# Reshaping a minibinder for bacterial glutaredoxin

The target is a bacterial glutaredoxin.

Target sequence: MTVRMYCTDTCPYCARAERLLRGKGVAIDKIRVDLAPERYEEMTRLTRRHTVPQIFIGERHVGGFDDLVELDMDGGLDPLLMPLLEDRDAAR

Starting binder: SRELEKRLYRIRRRFRERMLDLEYEISKRVKDPGEVHRVFMEFDRKITEAYAEAVRNGGDPKEFEKLLAEIDEKYRRKMEEVLRRNPR

Predicted complex (target, then binder):
């Protein structure tokens, strides 16, 4: 289970989402839709959205940057990330 | 306050989503979608700065909404201008 983010190199909201997630201590698997048209099609198929970023925590589609921020403001983000952080600790 | 910050954020989100919808629609109708994106980024920066100021100063949500509506109106006029100059 990982955090995946569909993104481009020049997207300021992608950079902001990354900063938020890294501040929580998680690693991010960045999927560059600007490097591969098939990745953009994959994103639109999975999310029915055409904008970046799009964030997945495991199988769960969190949404874009605003969805991530509101989830965090509502206190829902940390519980979703906790299993990822526990898995890293347990891998000792 | 946390509740004030969330209320201001949701106002900003509402306007940002409207601005994105227009960017998408205009981009399909022009020769240079890059110009449309640059206009969006200019105005997105303006609403982001307004949001940050409102959070810092404990701004009134009604006044913040009014400010964003003014920014959005200018954005729409600019996008109409871009479409007029560069139709597909």
């Amino acid at each position: 289970m990982t955090v995946r983010m569909y993104c481009t190199d020049t997207c300021p909201y992608c950079a902001r989402a990354e900063r938020l997630l890294r501040g929580k201590g998680v690693a991010i698997d960045k999927i560059r839709v600007d490097l591969a048209p098939e990745r953009y099609e994959e994103m639109t198929r999975l999310t029915r959205r055409h904008t970046v970023p799009q964030i997945f925590i495991g199988e769960r589609h969190v949404g874009g940057f605003d969805d991530l921020v509101e989830l965090d403001m509502d206190g829902g983000l940390d519980p979703l990330l906790m299993p990822l952080l526990e898995d890293r600790d347990a891998a000792r | 306050s946390r509740e004030l910050e969330k209320r201001l954020y949701r106002i900003r989100r509402r306007f940002r989503e409207r601005m994105l919808d227009l960017e998408y629609e205009i981009s399909k109708r022009v020769k240079d979608p890059g110009e449309v994106h640059r206009v969006f980024m200019e105005f997105d920066r303006k609403i982001t700065e307004a949001y940050a100021e409102a959070v810092r100063n404990g701004g009134d949500p009604k006044e913040f909404e009014k400010l964003l509506a003014e920014i959005d109106e200018k954005y729409r006029r600019k996008m109409e201008e871009v479409l007029r100059r560069n139709p597909r």

Every structure and binding change here is a model's prediction rather than a measurement.

## 1. Y9D

First up is Y9D. Verdict: a large predicted loss against the starting design, our initial reference. On the binder's first helix, Tyr9 hydrogen-bonds to target Asp66 and rests against it, Val69, Glu70 and Met73. The mutant cannot be placed reliably, probably because aspartate removes a broad ring and brings negative charge to an acidic patch.

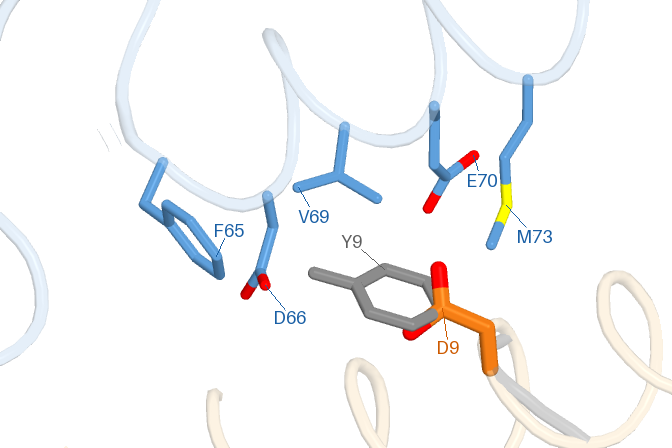
Y9D laid onto the reference pose near target Asp66, Val69, Glu70 and Met73, with the old side chain gray, the new one orange and target residues blue. The close-ups each come from a single predicted structure, whose polar contacts are dashed; the discussion ignores those that don't recur across predictions.

## 2. R16V

With R16V installed, the design is predicted to be an inferior binder. Binder Arg16, on the first helix, forms a salt bridge with target Asp66 and a hydrogen bond with target Tyr13. Valine's short, nonpolar side chain can supply neither, and the mutant's position is uncertain.

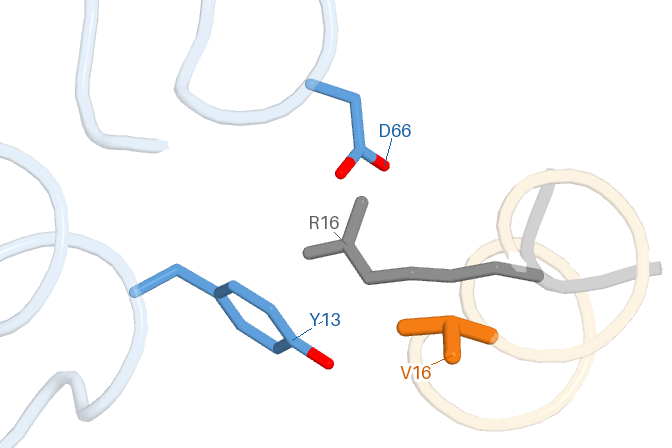
R16V beside target Tyr13 and Asp66.

## 3. R12K, R13L, R16M and T48M

Here's the deal with R12K, R13L, R16M and T48M together: predicted binding is far worse. In the reference, binder Arg12, Arg16 and Thr48 hydrogen-bond to target Tyr13, while binder Arg13 and Arg16 pair with the target's Asp66, Asp67 and Glu70. No dependable arrangement emerges for the mutant. Lost charge pairing is a plausible cause, though no single change can be blamed.

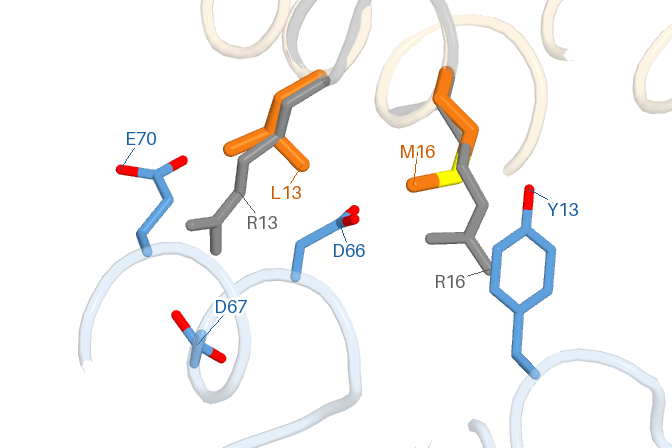
R13L and R16M laid onto the reference pose near target Tyr13, Asp66, Asp67 and Glu70.

## 4. R13K

Relative to the reference, R13K makes the predicted interaction stronger. This first-helix lysine keeps arginine's salt bridges to target Asp67 and Glu70 while lying less closely against them, and binder Arg16 now nestles against target Asp66. The slimmer charged tip may fit better here. This mutant becomes the reference.

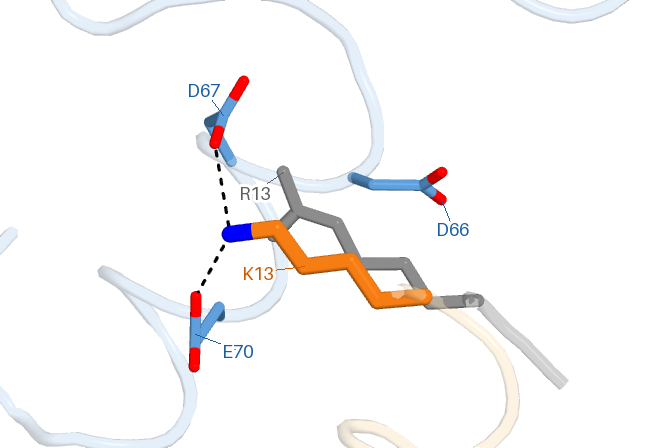
R13K facing target Asp66, Asp67 and Glu70.

## 5. R16Q

In the R16Q mutant, the modelled interaction is greatly weakened. Binder Arg16 lies against target Tyr13 and pairs with target Asp66; with glutamine, the binder finds no clear placement. Glutamine can hydrogen-bond but is shorter and neutral, suggesting that polarity alone is not enough.

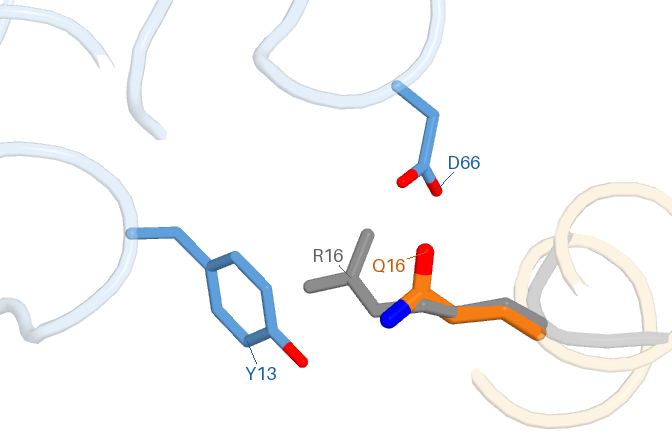
R16Q laid onto the reference pose near target Tyr13 and Asp66.

## 6. D44H

Next is D44H. Verdict: a large predicted loss. Asp44, on the binder's second helix, touches and hydrogen-bonds to target Tyr13. Histidine's ring may crowd that tyrosine, although the mutant complex is too uncertain to show it.

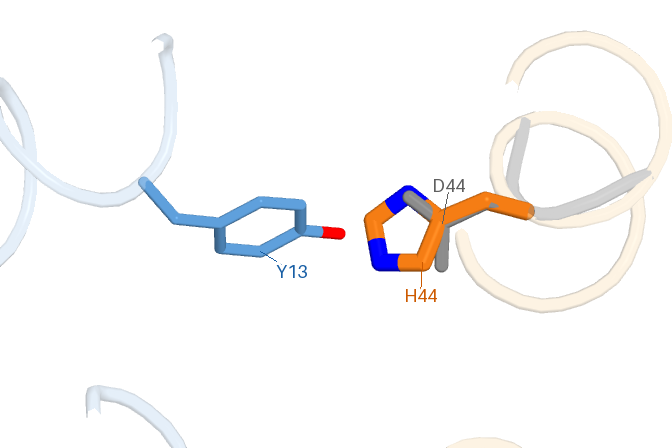
D44H laid onto the reference pose beside target Tyr13.

## 7. Y24W

With Y24W installed, the design is expected to be a roughly equivalent binder. Either ring at this first-helix position leans on target His50, so the larger one appears to add little. Elsewhere, binder Arg2 loses its hydrogen bond to the backbone of target Met73. The reference keeps Tyr24.

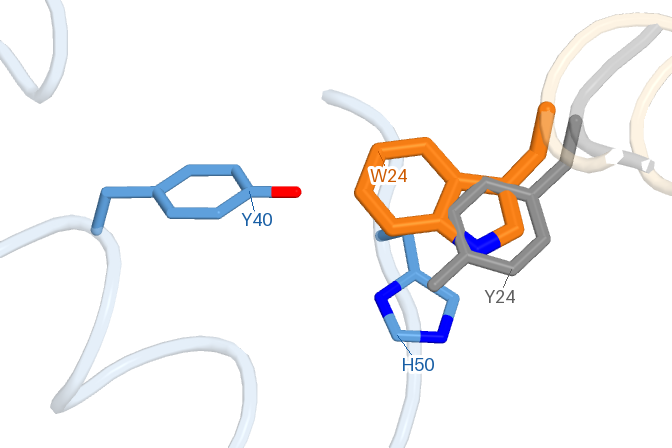
Y24W near target Tyr40 and His50.

## 8. Y9F

Here's the story with Y9F: it is predicted to bind better. Removing the hydroxyl costs the hydrogen bond to target Asp66, but the ring still covers Asp66, Val69 and Met73 and regains contact with Glu70. Binder Arg12 also gains a salt bridge to target Asp66. The ring seems to matter more than the hydroxyl, and Phe9 joins the reference.

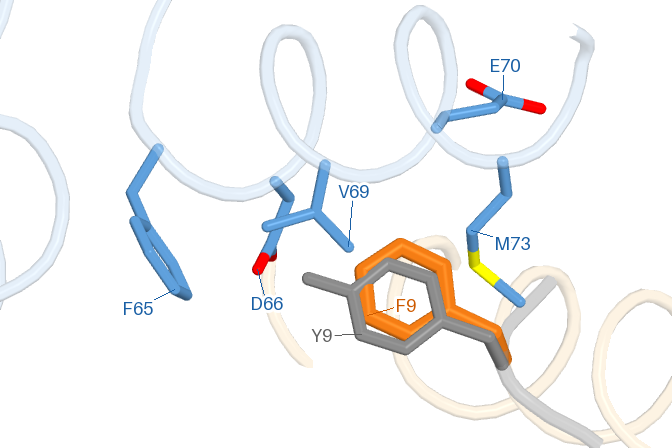
Y9F among target Phe65, Asp66, Val69, Glu70 and Met73.

## 9. K6G, R10M, R16M and E17K

Compared with the reference, combining K6G, R10M, R16M and E17K makes the predicted interaction much weaker. Binder Lys6, Arg10 and Arg16 supply salt bridges to the target's Asp66, Glu70 and Asp74, and the mutant has no trustworthy placement. Losing those charges, and putting flexible glycine in a helix, probably outweighs any relief of repulsion between binder Glu17 and target Asp67.

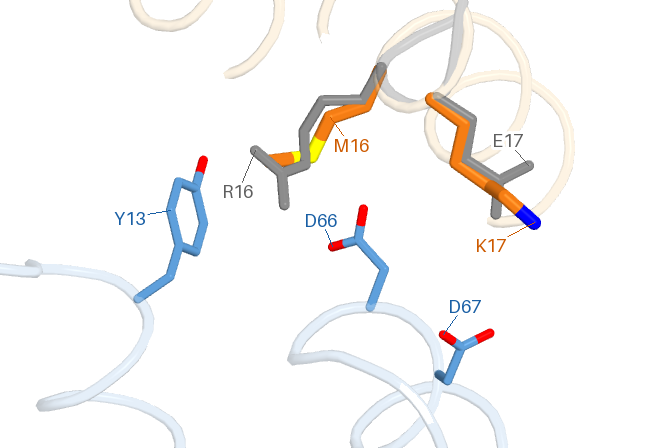
R16M and E17K laid onto the reference pose near target Tyr13, Asp66 and Asp67.

## 10. R12M, D44S, R45A and T48D

In the mutant carrying R12M, D44S, R45A and T48D, the computed interaction is strengthened. On the second helix, Thr48 only grazes target Tyr13, whereas Asp48 sits against it, hydrogen-bonds to it and forms a salt bridge with the target's Arg16. Binder Ser44 keeps aspartate's contacts with that tyrosine, and Ala45 just brushes it.

Binder Met12 gives up arginine's bonds to target Tyr13 and Asp66, but also removes a positive charge near target Arg16. Meanwhile, the binder's own Arg16 gains a hydrogen bond to target Tyr13, and binder Met41 settles against target Pro12 and Tyr13. The changes share the credit, and all four enter the reference.

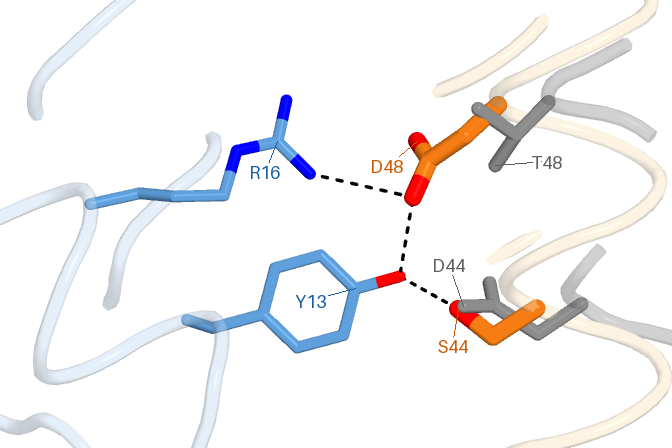
D44S and T48D beside target Tyr13 and Arg16.

## 11. F9L, K13T, M41W and S44N

Now for F9L, K13T, M41W and S44N. Verdict: a large predicted loss. The first helix loses its ring over target Val69 and Met73 and its charge facing Asp67 and Glu70, while the second gains bulk near target Pro12 and Tyr13. Any of these could explain why no convincing complex emerges.

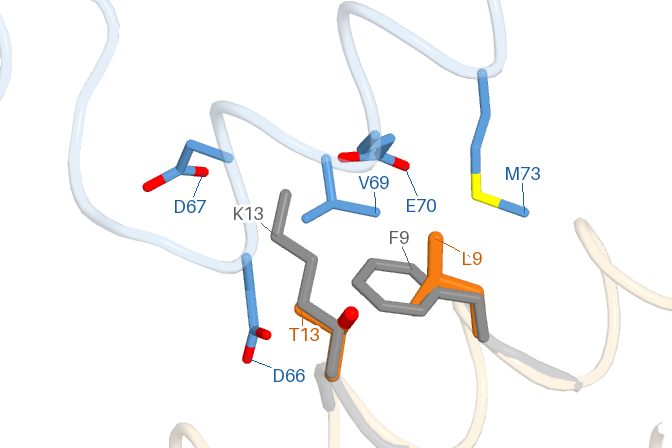
F9L and K13T laid onto the reference pose near target Asp66, Asp67, Val69, Glu70 and Met73.

## 12. F9M

With F9M installed, the design is predicted to be a far inferior binder. Methionine still reaches target Asp66, Val69 and Met73 but misses Glu70, and binder Met41 and Ser44 lose their close fit with target Tyr13. A flat, rigid ring may seat the whole binder better than a flexible chain does.

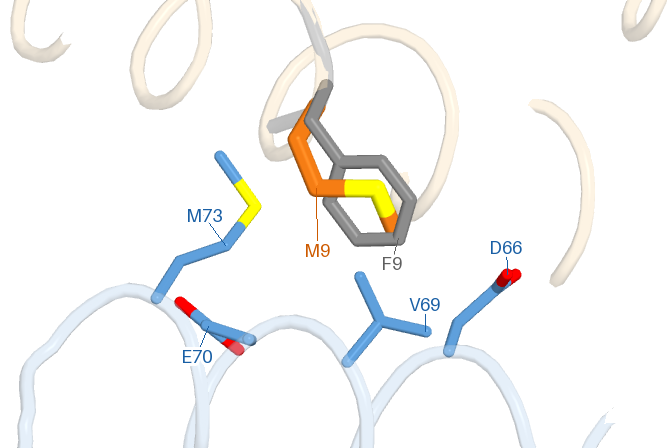
F9M near target Asp66, Val69, Glu70 and Met73.

## 13. D48N

So here's the deal with D48N: it is expected to bind worse. Asparagine keeps the hydrogen bond to target Tyr13 but loses the salt bridge to target Arg16, and neither it nor binder Ser44 sits snugly against the tyrosine. Since aspartate and asparagine are similar in size, charge is the likely difference.

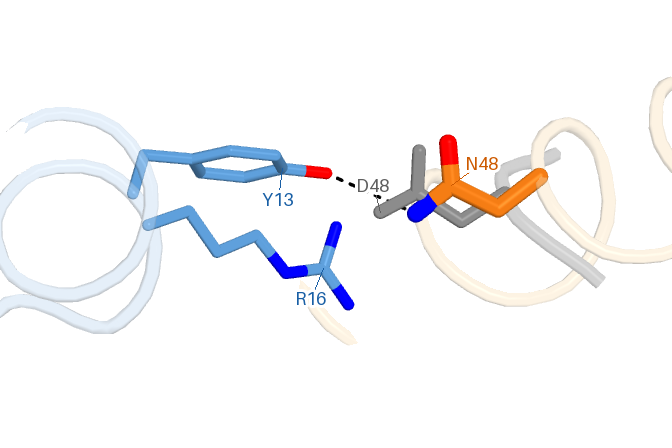
D48N beside target Tyr13 and Arg16.

## 14. K13M

Relative to the reference, K13M makes the modelled interaction far weaker. Methionine touches target Asp66, Asp67 and Glu70, but cannot make lysine's salt bridges with the latter two. On this acidic surface, extra contact appears to be a poor substitute for positive charge.

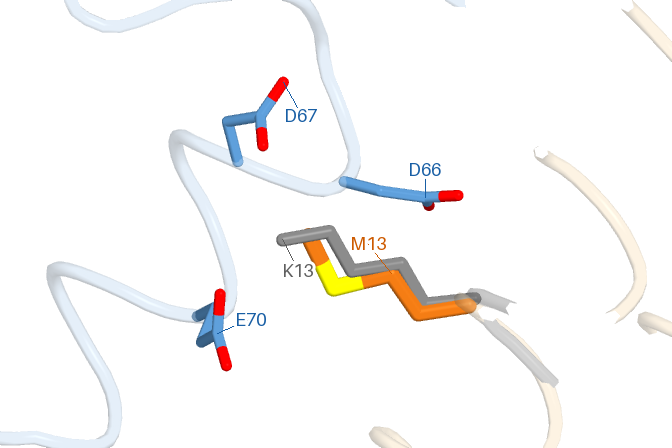
K13M facing target Asp66, Asp67 and Glu70.

## 15. S44D

In the S44D mutant, the predicted interaction is sharply weakened. The restored aspartate still touches and hydrogen-bonds to target Tyr13, but the binder shifts. Its Leu20 leaves target Thr51, its Met41 leaves target Pro12, and its Lys6 loses a hydrogen bond to the backbone of target Met73. Earlier references carry Asp44 alongside neutral Thr48; with Asp48 now one helical turn away, the two acids may repel each other.

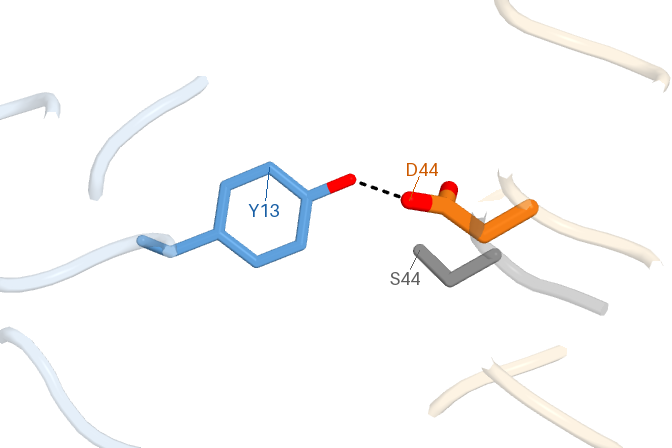
S44D beside target Tyr13.

## 16. M19L

On to M19L. Verdict: about neutral in the prediction. Neither side chain at this first-helix position makes lasting contact with the target, which probably explains the indifference. The reference keeps Met19.

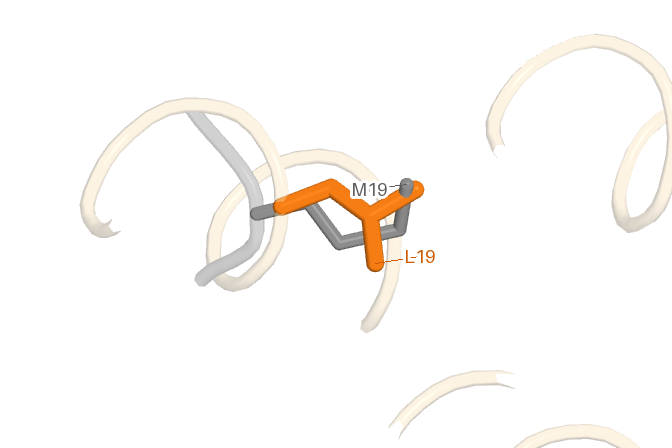
M19L, with no target residue near enough to draw.

## 17. D48L

With D48L installed, the design is expected to be a much poorer binder. Leucine still touches target Tyr13, but loses both the hydrogen bond to it and the salt bridge to target Arg16. Binder Ser44 also fits less closely against the tyrosine. The drop exceeds asparagine's, suggesting that hydrogen bonding matters alongside charge.

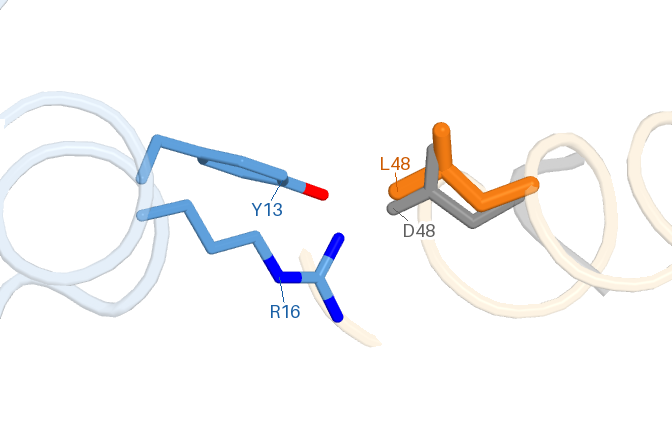
D48L beside target Tyr13 and Arg16.

## What this target wants

The best design carries Y9F, R12M, R13K, D44S, R45A and T48D, and is predicted to bind far better than the start.

Final binder: SRELEKRLFRIMKRFRERMLDLEYEISKRVKDPGEVHRVFMEFSAKIDEAYAEAVRNGGDPKEFEKLLAEIDEKYRRKMEEVLRRNPR

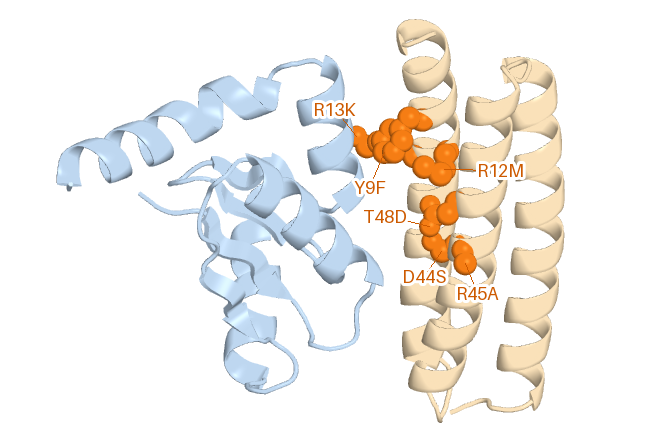
The final complex, with the target pale blue, the binder pale orange and side chains that differ from the start as orange spheres.

Along the target's acidic helix (Asp66, Asp67, Glu70 and Asp74), the predictions favor positive charge. Single changes support binder Lys13 and Arg16; Lys6 and Arg10 also form salt bridges but are never changed alone. Binder position 9 favors an aromatic ring over target Val69 and Met73, with phenylalanine the best tried.

Around target Tyr13, the predictions favor a small, neutral serine at binder position 44 paired with aspartate at 48, which also reaches target Arg16. Binder Met41, Leu20 and Tyr24 extend the interface to target Pro12, Thr51 and His50, respectively.

They argue against neutralizing binder positions 13, 16 or 48, removing the ring at 9, adding bulk at 44, or placing acids at both 44 and 48.